# Reshaping an antibody interface with Cas2

The starting design is an antibody Fv set against the CRISPR-associated endoribonuclease Cas2 from Ferrovum. Every structure and binding effect described here is a computed estimate, and none has been measured.

Target sequence: MRLWMICYDITDDHARREMEKLLYGFGEKVNFTVFECTLQARQFDALWQRMVALINEGSDSLRAYPLCTWCEERVAFEGRGRRPGLPIDWII

Starting design: VH: QVQLQESGPGLVAPSQSLSITCTVSGFSLTNRTINWVRQPPGKGLEWLGMIYDDDYISYNSALKSRLSISKDNSKSQVFLKMNSLHTDDTARYYCARRGNGSFEYWGQGTTLTVSS VL: DIVLTQSPASLSASVGETVTITCRASGNILDLLAWYQQKQGKSPQLLVYSALFLADGVPSRFSGSGSGTQYSLKINSLQPEDFGSYYCQHSLGSTSTFGGGTKLEIK

Predicted structure:
């Protein structure tokens, strides 16, 4: 189980909406086109294949960054939202 | 603390319309998905629909023609409206917050009885 | 739409027994399966998310398993507080579906 930051830049509106629908099943939207997803390795592999199918290589980009526990604990954020990883008692 | 609370009319006549309000606290509607679920007496859970942080809405396809979901981010409220009520719509109605693909926080639910 | 077939619909067991509830999906749901416990008169409570992972505060006697279209919830060494109803749920994409439920009763 590992926290992933997933971000994309998709030109086609339909494909971008389908990516959002897909990613909402696996994690939480933290910024426009940025999701944080806590995934098993096999879930990531299956998710990645689905995400790639929505990308036009000539116009779009897709990135996924795994966060180790040390990195996860040190994510800085400001404004709306909450610290990634733990849902309870980090919203104040 | 994260909390959700439903409020509604309790009793409504057939063919009328329903409006139920989910009031949330401890989080912002601008970064969470809210779901509606109902449970008829003695029966299982039925998903009704969800509203995304950006106001995109998905409905249960069997009920889509009668449902409307909306929200007011500044009031921390999500609204479920249903028209053309039947006695079969008698149920406890819940709102729930989605996280990691599941519903981690639920309201207490509010009971709707549809009776002539 | 994905249909979840949950079995058994009801189950009688004694404290200390081990029980297993199953949930079959009509298509691959990418391990996006949750399990909920509902005690009479209460809201559902999340037990397991992503097929395998316990929600915060859930005792280790609960475990989820499965992948693809076949999933199970196992409860080891049943306690008096474990009796109630159990539901599986998927949330792949923009839709969600619940299983029909399993009522777990004390024998």
């Amino acid at each position: 189980m590992r926290l992933w930051m997933i971000c994309y830049d998709i030109t086609d509106d339909h494909a971008r909406r389908e990516m959002e629908k897909l990613l909402y099943g696996f994690g939480e939207k933290v910024n426009f086109t940025v999701f944080e997803c806590t995934l098993q390795a096999r879930q990531f592999d299956a998710l990645w294949q689905r995400m790639v199918a929505l990308i036009n290589e000539g116009s779009d980009s897709l990135r996924a960054y795994p966060l180790c526990t040390w990195c996860e604990e040190r994510v800085a954020f400001e404004g709306r939202g909450r610290r990634p990883g733990l849902p309870i008692d980090w919203i104040i | 603390q994260v909390q959700l609370q439903e409020s509604g009319p309790g009793l409504v006549a057939p063919s009328q319309s329903l409006s139920i309000t989910c009031t949330v606290s401890g989080f912002s509607l601008t970064n969470r998905t809210i779901n509606w679920v109902r449970q008829p007496p003695g029966k299982g859970l039925e998903w009704l629909g969800m509203i995304y942080d950006d106001d995109y809405i998905s409905y249960n396809s069997a009920l889509k023609s009668r449902l409307s979901i909306s929200k007011d981010n500044s009031k921390s409220q999500v609204f479920l409206k249903m028209n053309s009520l039947h006695t079969d719509d008698t149920a406890r109605y819940y709102c729930a917050r989605r996280g990691n693909g599941s519903f981690e926080y639920w309201g207490q639910g509010t009971t709707l009885t549809v009776s002539s | 739409d994905i249909v979840l077939t949950q079995s058994p619909a009801s189950l009688s067991a004694s404290v200390g027994e081990t029980v297993t509830i199953t949930c079959r999906a009509s298509g691959n749901i990418l391990d996006l399966l949750a399990w909920y416990q509902q005690k009479q008169g209460k809201s559902p409570q999340l037990l397991v998310y992503s097929a395998l992972f316990l929600a915060d505060g859930v005792p280790s006697r609960f475990s989820g398993s499965g992948s693809g279209t076949q999933y199970s919830l196992k409860i080891n060494s049943l306690q008096p507080e474990d009796f109630g109803s159990y539901y599986c749920q998927h949330s792949l994409g923009s839709t969600s579906t619940f299983g029909g439920g399993t009522k777990l009763e004390i024998k």

Numbering runs sequentially along each chain. H: marks the antibody's heavy chain and L: its light chain, while residues without a prefix belong to the target.

At the outset, the heavy chain gathers around Tyr24 and forms salt bridges to Arg17 and Glu28. The light chain lays three leucines against Phe26, pairs L:Asp31 with Arg42, and reaches Met1 and Gln40. Each mutant is built from and compared with the parent, meaning the best design so far.

## The Phe26 patch and the Tyr24 helix

Computed for H:T30S + L:L30F: weaker binding to the target. In the parent, H:Thr30 hydrogen-bonds to Arg80 and L:Leu30 rests against Phe26 and Arg50. The mutant has no reliable placement, so its contacts cannot be read. A rigid ring may fit poorly at L:30, but this pair does not separate the two changes.

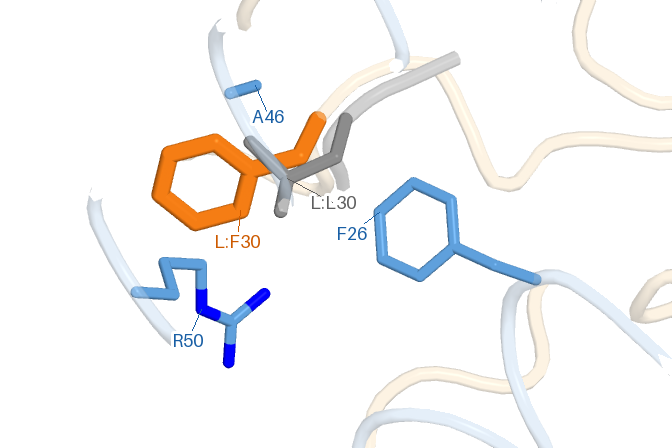
L:L30F beside Phe26, Ala46 and Arg50, with the old side chain in gray, the new one in orange and the target's residues in blue. In every panel, a dashed line is a polar contact in that particular model; the text follows the consensus of the predictions, so the two can differ.

Given H:Y52F + L:L30M, the model would expect improved binding. H:Phe52 stays against Tyr24 without its hydroxyl, and H:Asp53 now leans on that ring too. L:Met30 keeps the leucine's partners and adds Ala46 and Leu47, plausibly because a longer, flexible chain can follow this largely nonpolar surface. The credit belongs to the pair, which becomes the parent.

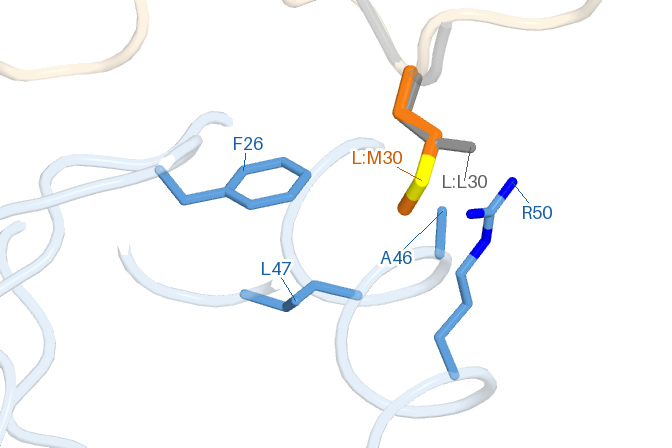
L:L30M among Phe26, Ala46, Leu47 and Arg50.

Against this parent, H:Y56D + L:D31Q is predicted to be far worse. H:Tyr56 lies along Arg17 and Lys21 and hydrogen-bonds to the lysine, while L:Asp31 bridges to Arg42 and touches Gln43. The mutant gives up both a broad ring and the charge facing Arg42, and it cannot be placed with confidence. Either loss could be responsible.

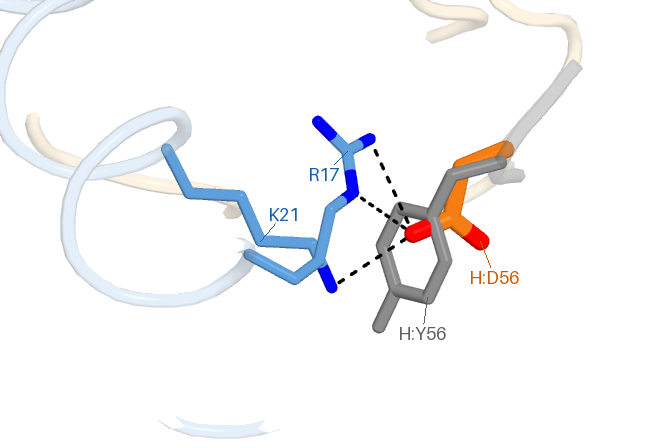
H:Y56D near Arg17 and Lys21.

For H:Y56L + L:S94L, computed binding is essentially unaltered. The antibody shifts, and H:Leu56 meets Tyr24 in place of Arg17 and Lys21. L:Leu94 keeps the serine's contact with Lys21 and also reaches Tyr24. These nonpolar gains may offset the loss of H:Asp53's hold on Tyr24 and H:Asp54's salt bridge to Arg17. The parent stays.

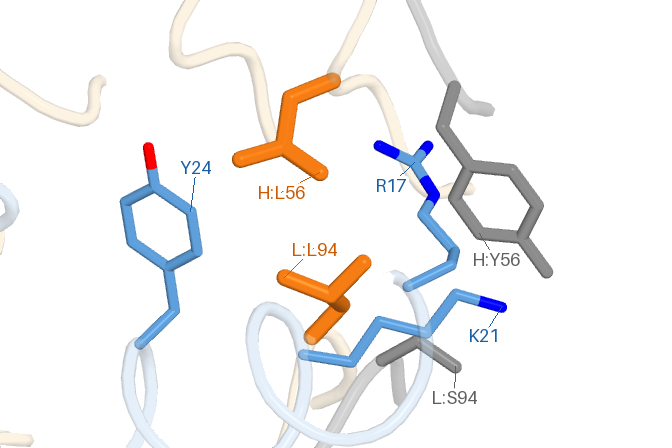
H:Y56L + L:S94L with Arg17, Lys21 and Tyr24.

## The C-terminal loop and the Met1 edge

With H:N31S + H:G99F, the model expects improved binding. Neither original residue has a steady partner on the target. Now H:Ser31 lies against Arg82, and H:Phe99 covers Leu86 and Pro87, nonpolar surfaces that suit an aromatic ring. The pose moves, dropping contacts with Arg17 and bringing L:Asp56 to Ile88. Engaging this loop probably outweighs the losses, and both changes are carried forward.

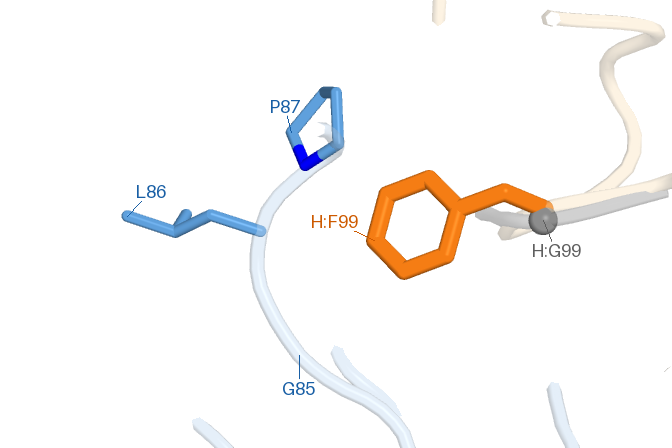
H:G99F by Gly85, Leu86 and Pro87, with the old binder overlaid on the new pose.

Mutant L:F53N is predicted to bind better than its parent. The phenylalanine touches Met1 and Gln40, whereas the asparagine keeps only Met1. L:Leu52 takes up contact with Gln40, and L:Met30 slips off Leu47. A small amide may suit this partly polar edge, although the contacts alone do not explain the gain. L:Asn53 joins the parent.

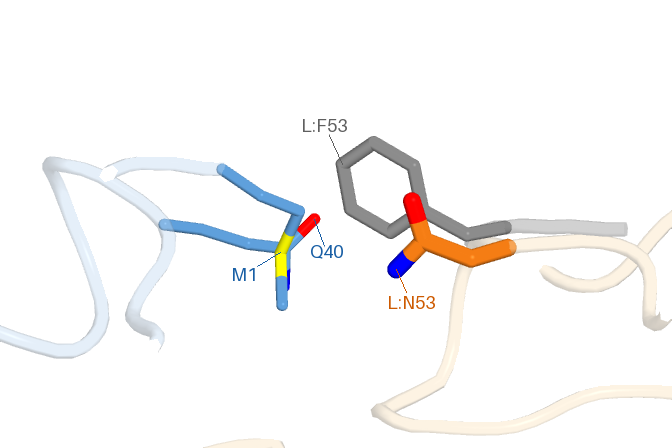
L:F53N next to Met1 and Gln40.

## Around Gly25, Tyr24 and Gln40

Computed for L:L32V: weaker binding. Leucine spans Gly25 and Phe26, while the shorter valine reaches only Phe26. Glycine has no side chain to offer, so its partner must extend to the backbone, and valine probably leaves a gap. L:Asp31 also loses a hydrogen bond to Gln40, and fresh contacts with Pro87 and Leu47 apparently do not compensate.

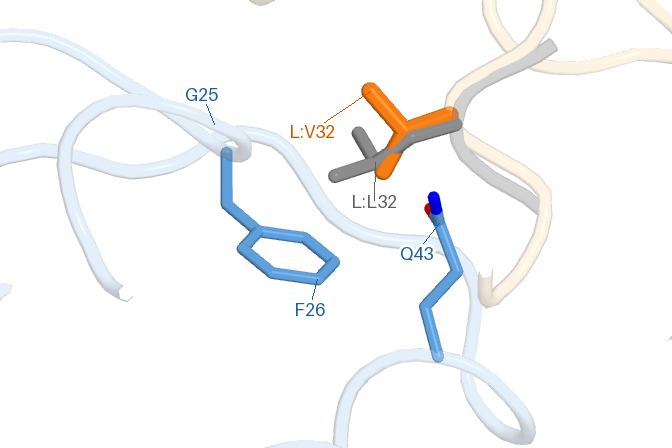
L:L32V facing Gly25, Phe26 and Gln43.

Given H:F52Y + L:N53D, the model would expect diminished binding. Both positions keep their partners, Tyr24 for H:52 and Met1 for L:53, but the pose shifts. H:Asp54 and H:Tyr56 turn from Tyr24 back to Arg17, and H:Ser31 leaves Gly81. The restored hydroxyl or the new charge could be the cause. Regaining the Arg17 salt bridge is not enough to offset it.

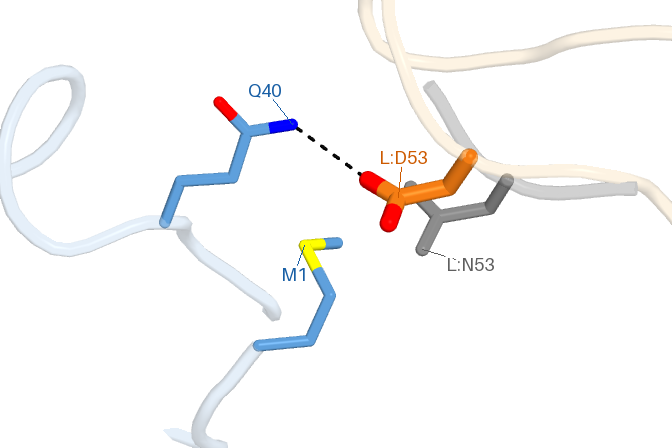
L:N53D beside Met1 and Gln40.

## The Arg80 loop and the framework near Leu86

Compared with the parent, H:T30S is predicted to be equivalent and is not adopted. Removing the methyl group costs a contact with Arg80, but the backbone hydrogen bond to Gly81 survives, as it needs no particular side chain. This casts suspicion on L:L30F in the first mutant, though the parent has changed since then.

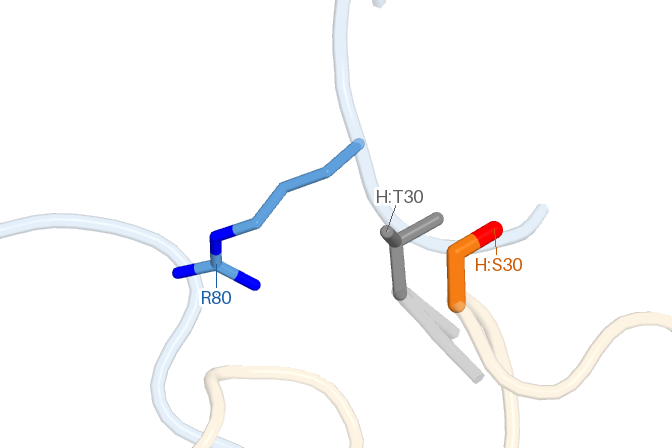
H:T30S near Arg80.

For L:Y49M, the calculation gives weaker binding. This framework tyrosine only grazes Met1 and Leu86, and methionine makes no steady contact with the target. H:Phe99 loses Pro87, even as H:Arg32 pairs with Glu28 and H:Tyr56 meets Lys21. The tyrosine may therefore help indirectly, by supporting the neighboring heavy-chain loop.

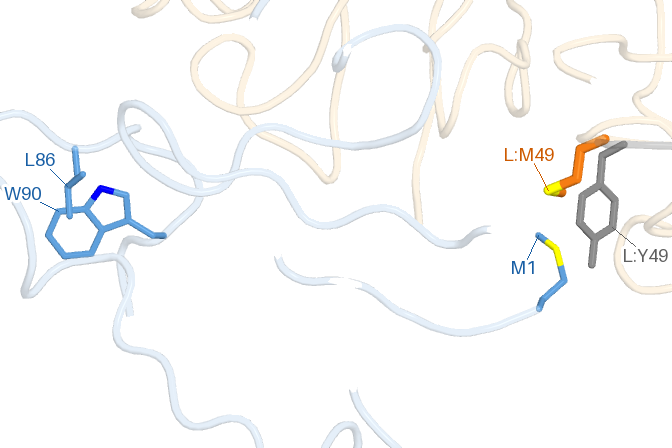
L:Y49M with Met1, Leu86 and Trp90.

## The center of the interface

With L:L32F, the model expects greatly diminished binding. Leucine fits against Gly25 and Phe26, but the phenylalanine mutant yields no dependable pose. Taken with valine, this suggests a space of closely defined size, which a shorter side chain underfills and a rigid ring crowds.

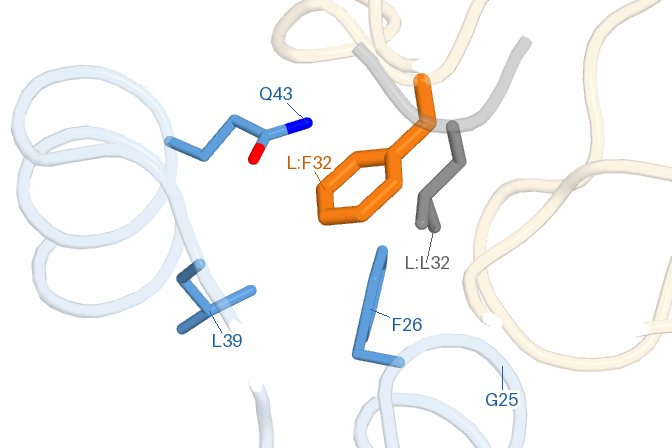
L:L32F among Gly25, Phe26, Leu39 and Gln43.

Mutant H:N100Q is predicted to match the parent. Asparagine only brushes Met1, Phe26 and Thr38, while the longer glutamine settles against Thr38. At the same time, H:Phe99 comes away from Leu86 and Pro87. One gain seems to be traded for a neighbor's loss, and the asparagine stays.

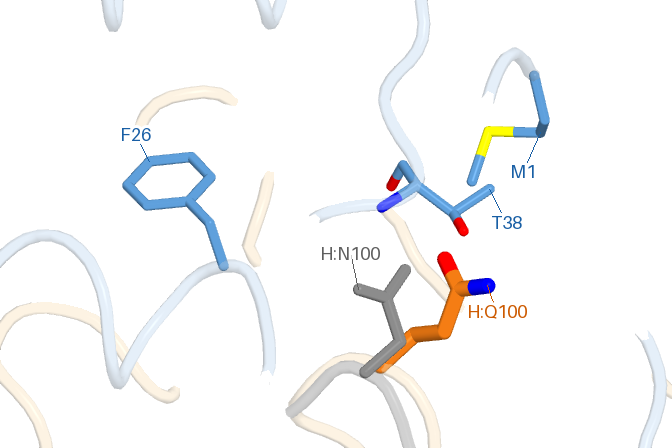
H:N100Q near Met1, Phe26 and Thr38.

## The charged flanks at Arg42 and Arg82

Computed for H:S31G + L:D31E: much weaker binding. H:Ser31 lies against Gly81 and Arg82, whereas glycine merely skims Glu28. L:Glu31 still touches Gln43 but loses the aspartate's salt bridge to Arg42 and hydrogen bond to Gln40. The backbone bond from L:Gly66 to Arg42 also goes. Keeping the charge does not preserve this network, probably because the extra methylene misplaces it, though the glycine may share the blame.

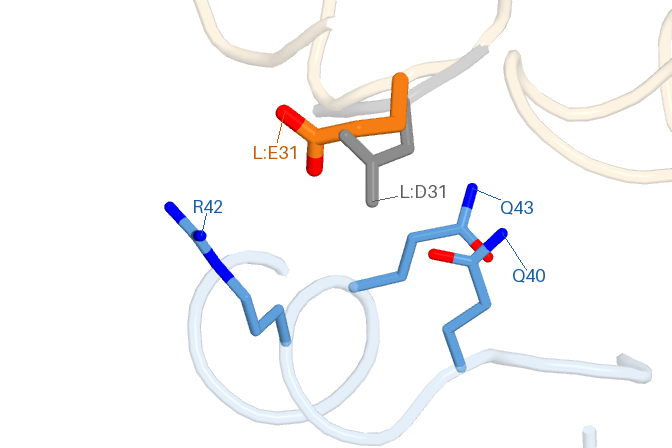
L:D31E facing Gln40, Arg42 and Gln43.

Given H:R97I, the model would expect unaltered binding. The arginine has no steady target contact in this parent, and isoleucine only just reaches Ile88. H:Val2 and H:Arg32 also meet Ile88, but these peripheral contacts appear to add little. The change is not kept.

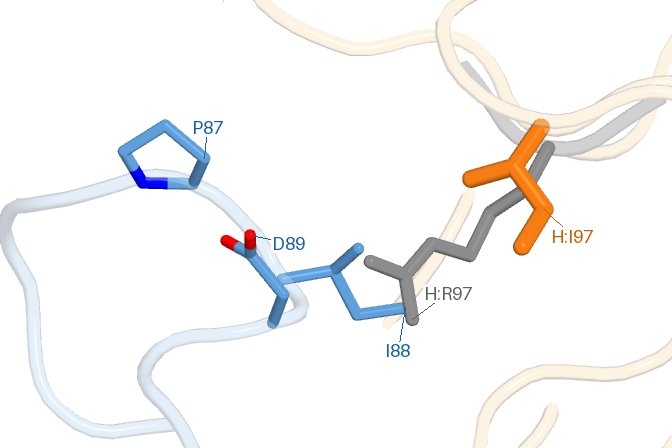
H:R97I near Pro87, Ile88 and Asp89.

Against the parent, H:R32Y + L:S94A is predicted to be better. H:Tyr32 keeps the contact with Arg82 while removing a positive charge from beside it, which should ease repulsion. L:Ala94 retains its packing and backbone hydrogen bond with Lys21 and adds Tyr24, a fitting neighbor for a methyl group. H:Ser31 now hydrogen-bonds to the Gly81 backbone. Both changes enter the parent, with their separate shares unknown.

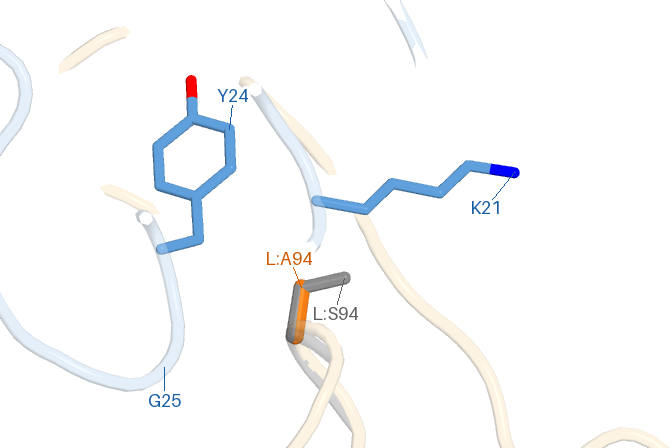
L:S94A beside Lys21, Tyr24 and Gly25.

## The light-chain patch and the Tyr24 rim

For L:M30L + L:L52E, computed binding is weaker. L:Leu30 reproduces the methionine's contacts with Phe26, Gln43, Ala46 and Arg50. L:Glu52 gains a hydrogen bond to Gln40 but loses the leucine's contact with Arg42, and both L:Asp31 and L:Asn53 lose their bonds to Gln40. The glutamate may disrupt that polar network, but neither change is tested alone.

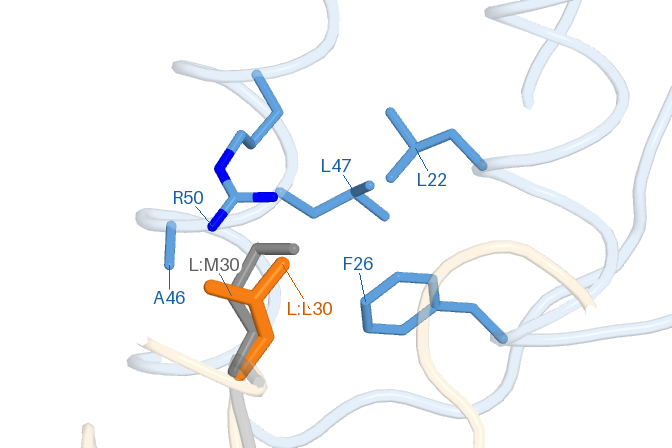
L:M30L among Leu22, Phe26, Ala46, Leu47 and Arg50.

With L:L32V, now made in the current parent, the model expects diminished binding. Valine again holds Phe26 and misses Gly25. This time no other contacts change, which strengthens the inference that leucine's reach is what matters.

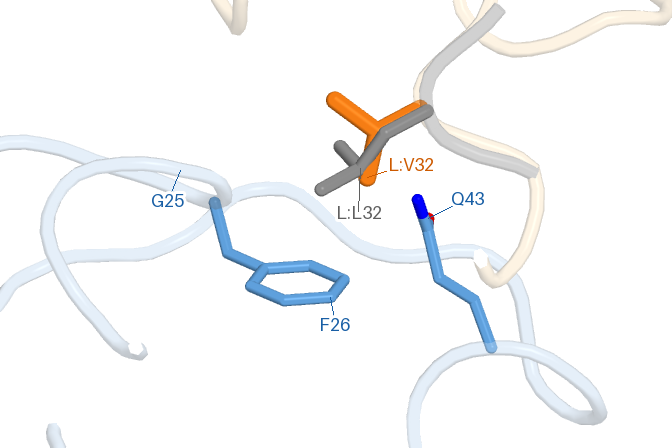
L:L32V with Gly25, Phe26 and Gln43.

Mutant H:T33P + H:S58D is predicted to be on a par with the parent. H:Thr33 only brushes Glu28, while proline sits against Tyr24. H:Ser58 has no steady partner, and aspartate scarcely reaches Lys21. The pose shifts, bringing H:Met50 to Tyr24 and H:Phe52 to Glu20, but H:Thr30 and H:Ser31 lose their hydrogen bonds to Gly81. The exchange seems even, and the parent stays.

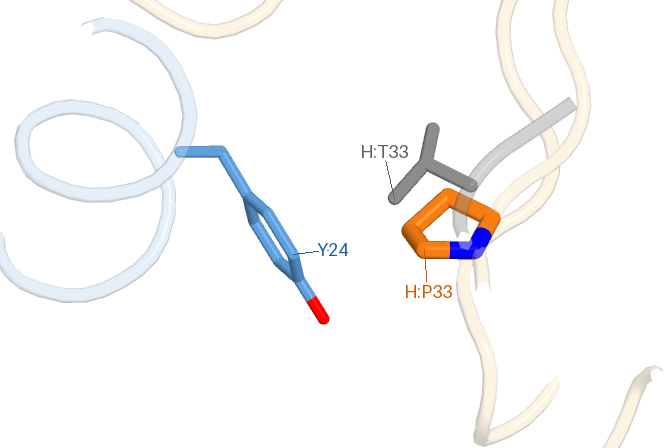
H:T33P by Tyr24, with the old binder overlaid on the new pose.

## The assembled interface

The best design overall carries H:N31S + H:R32Y + H:Y52F + H:G99F + L:L30M + L:F53N + L:S94A. It is predicted to bind far better than the starting design, with moderate confidence in the modelled interface.

Final design: VH: QVQLQESGPGLVAPSQSLSITCTVSGFSLTSYTINWVRQPPGKGLEWLGMIFDDDYISYNSALKSRLSISKDNSKSQVFLKMNSLHTDDTARYYCARRFNGSFEYWGQGTTLTVSS VL: DIVLTQSPASLSASVGETVTITCRASGNIMDLLAWYQQKQGKSPQLLVYSALNLADGVPSRFSGSGSGTQYSLKINSLQPEDFGSYYCQHSLGATSTFGGGTKLEIK

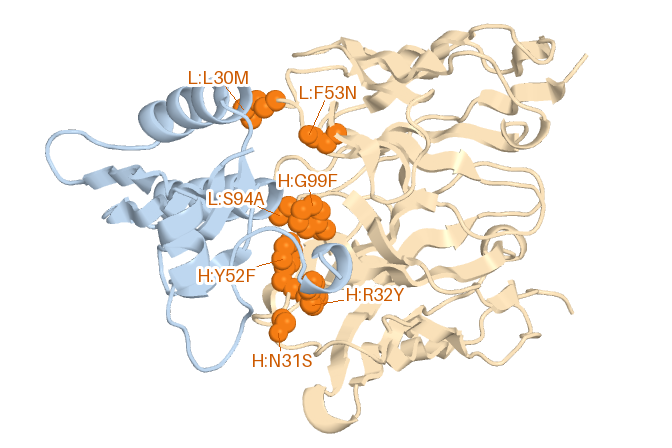
The whole final complex, with the target in pale blue, the binder in pale orange and the side chains that differ from the start as orange spheres.

## What this target asks of a binder

The predictions favor close nonpolar coverage of Tyr24, Gly25 and Phe26. Leucine at L:32 is the clearest preference, since both a smaller and a larger replacement fare worse. Methionine at L:30 and phenylalanine at H:52 are favored as a pair, and a small alanine at L:94 fits between Lys21 and Tyr24.

Around Gln40 and Arg42, they favor precisely placed polar groups: a short aspartate at L:31 and a neutral asparagine at L:53, with leucine alongside at L:52. Mutants that replace this aspartate or add an acid at L:52 or L:53 all fare worse, although each carries a second change.

Along the target's C-terminal stretch, they favor serine at H:31 by Gly81, an uncharged ring at H:32 against Arg82, and phenylalanine at H:99 over Leu86, Pro87 and Trp90. Each arrives as part of a pair. The framework tyrosine at L:49, which meets Trp90 in the final model, is worth keeping, while the substitutions tried at H:30, H:97 and H:100 make little difference.

The predictions argue against resizing L:32, and suggest avoiding a bulky ring at L:30 or a positive charge beside Arg82. They also give little reward for a new contact that displaces an existing one.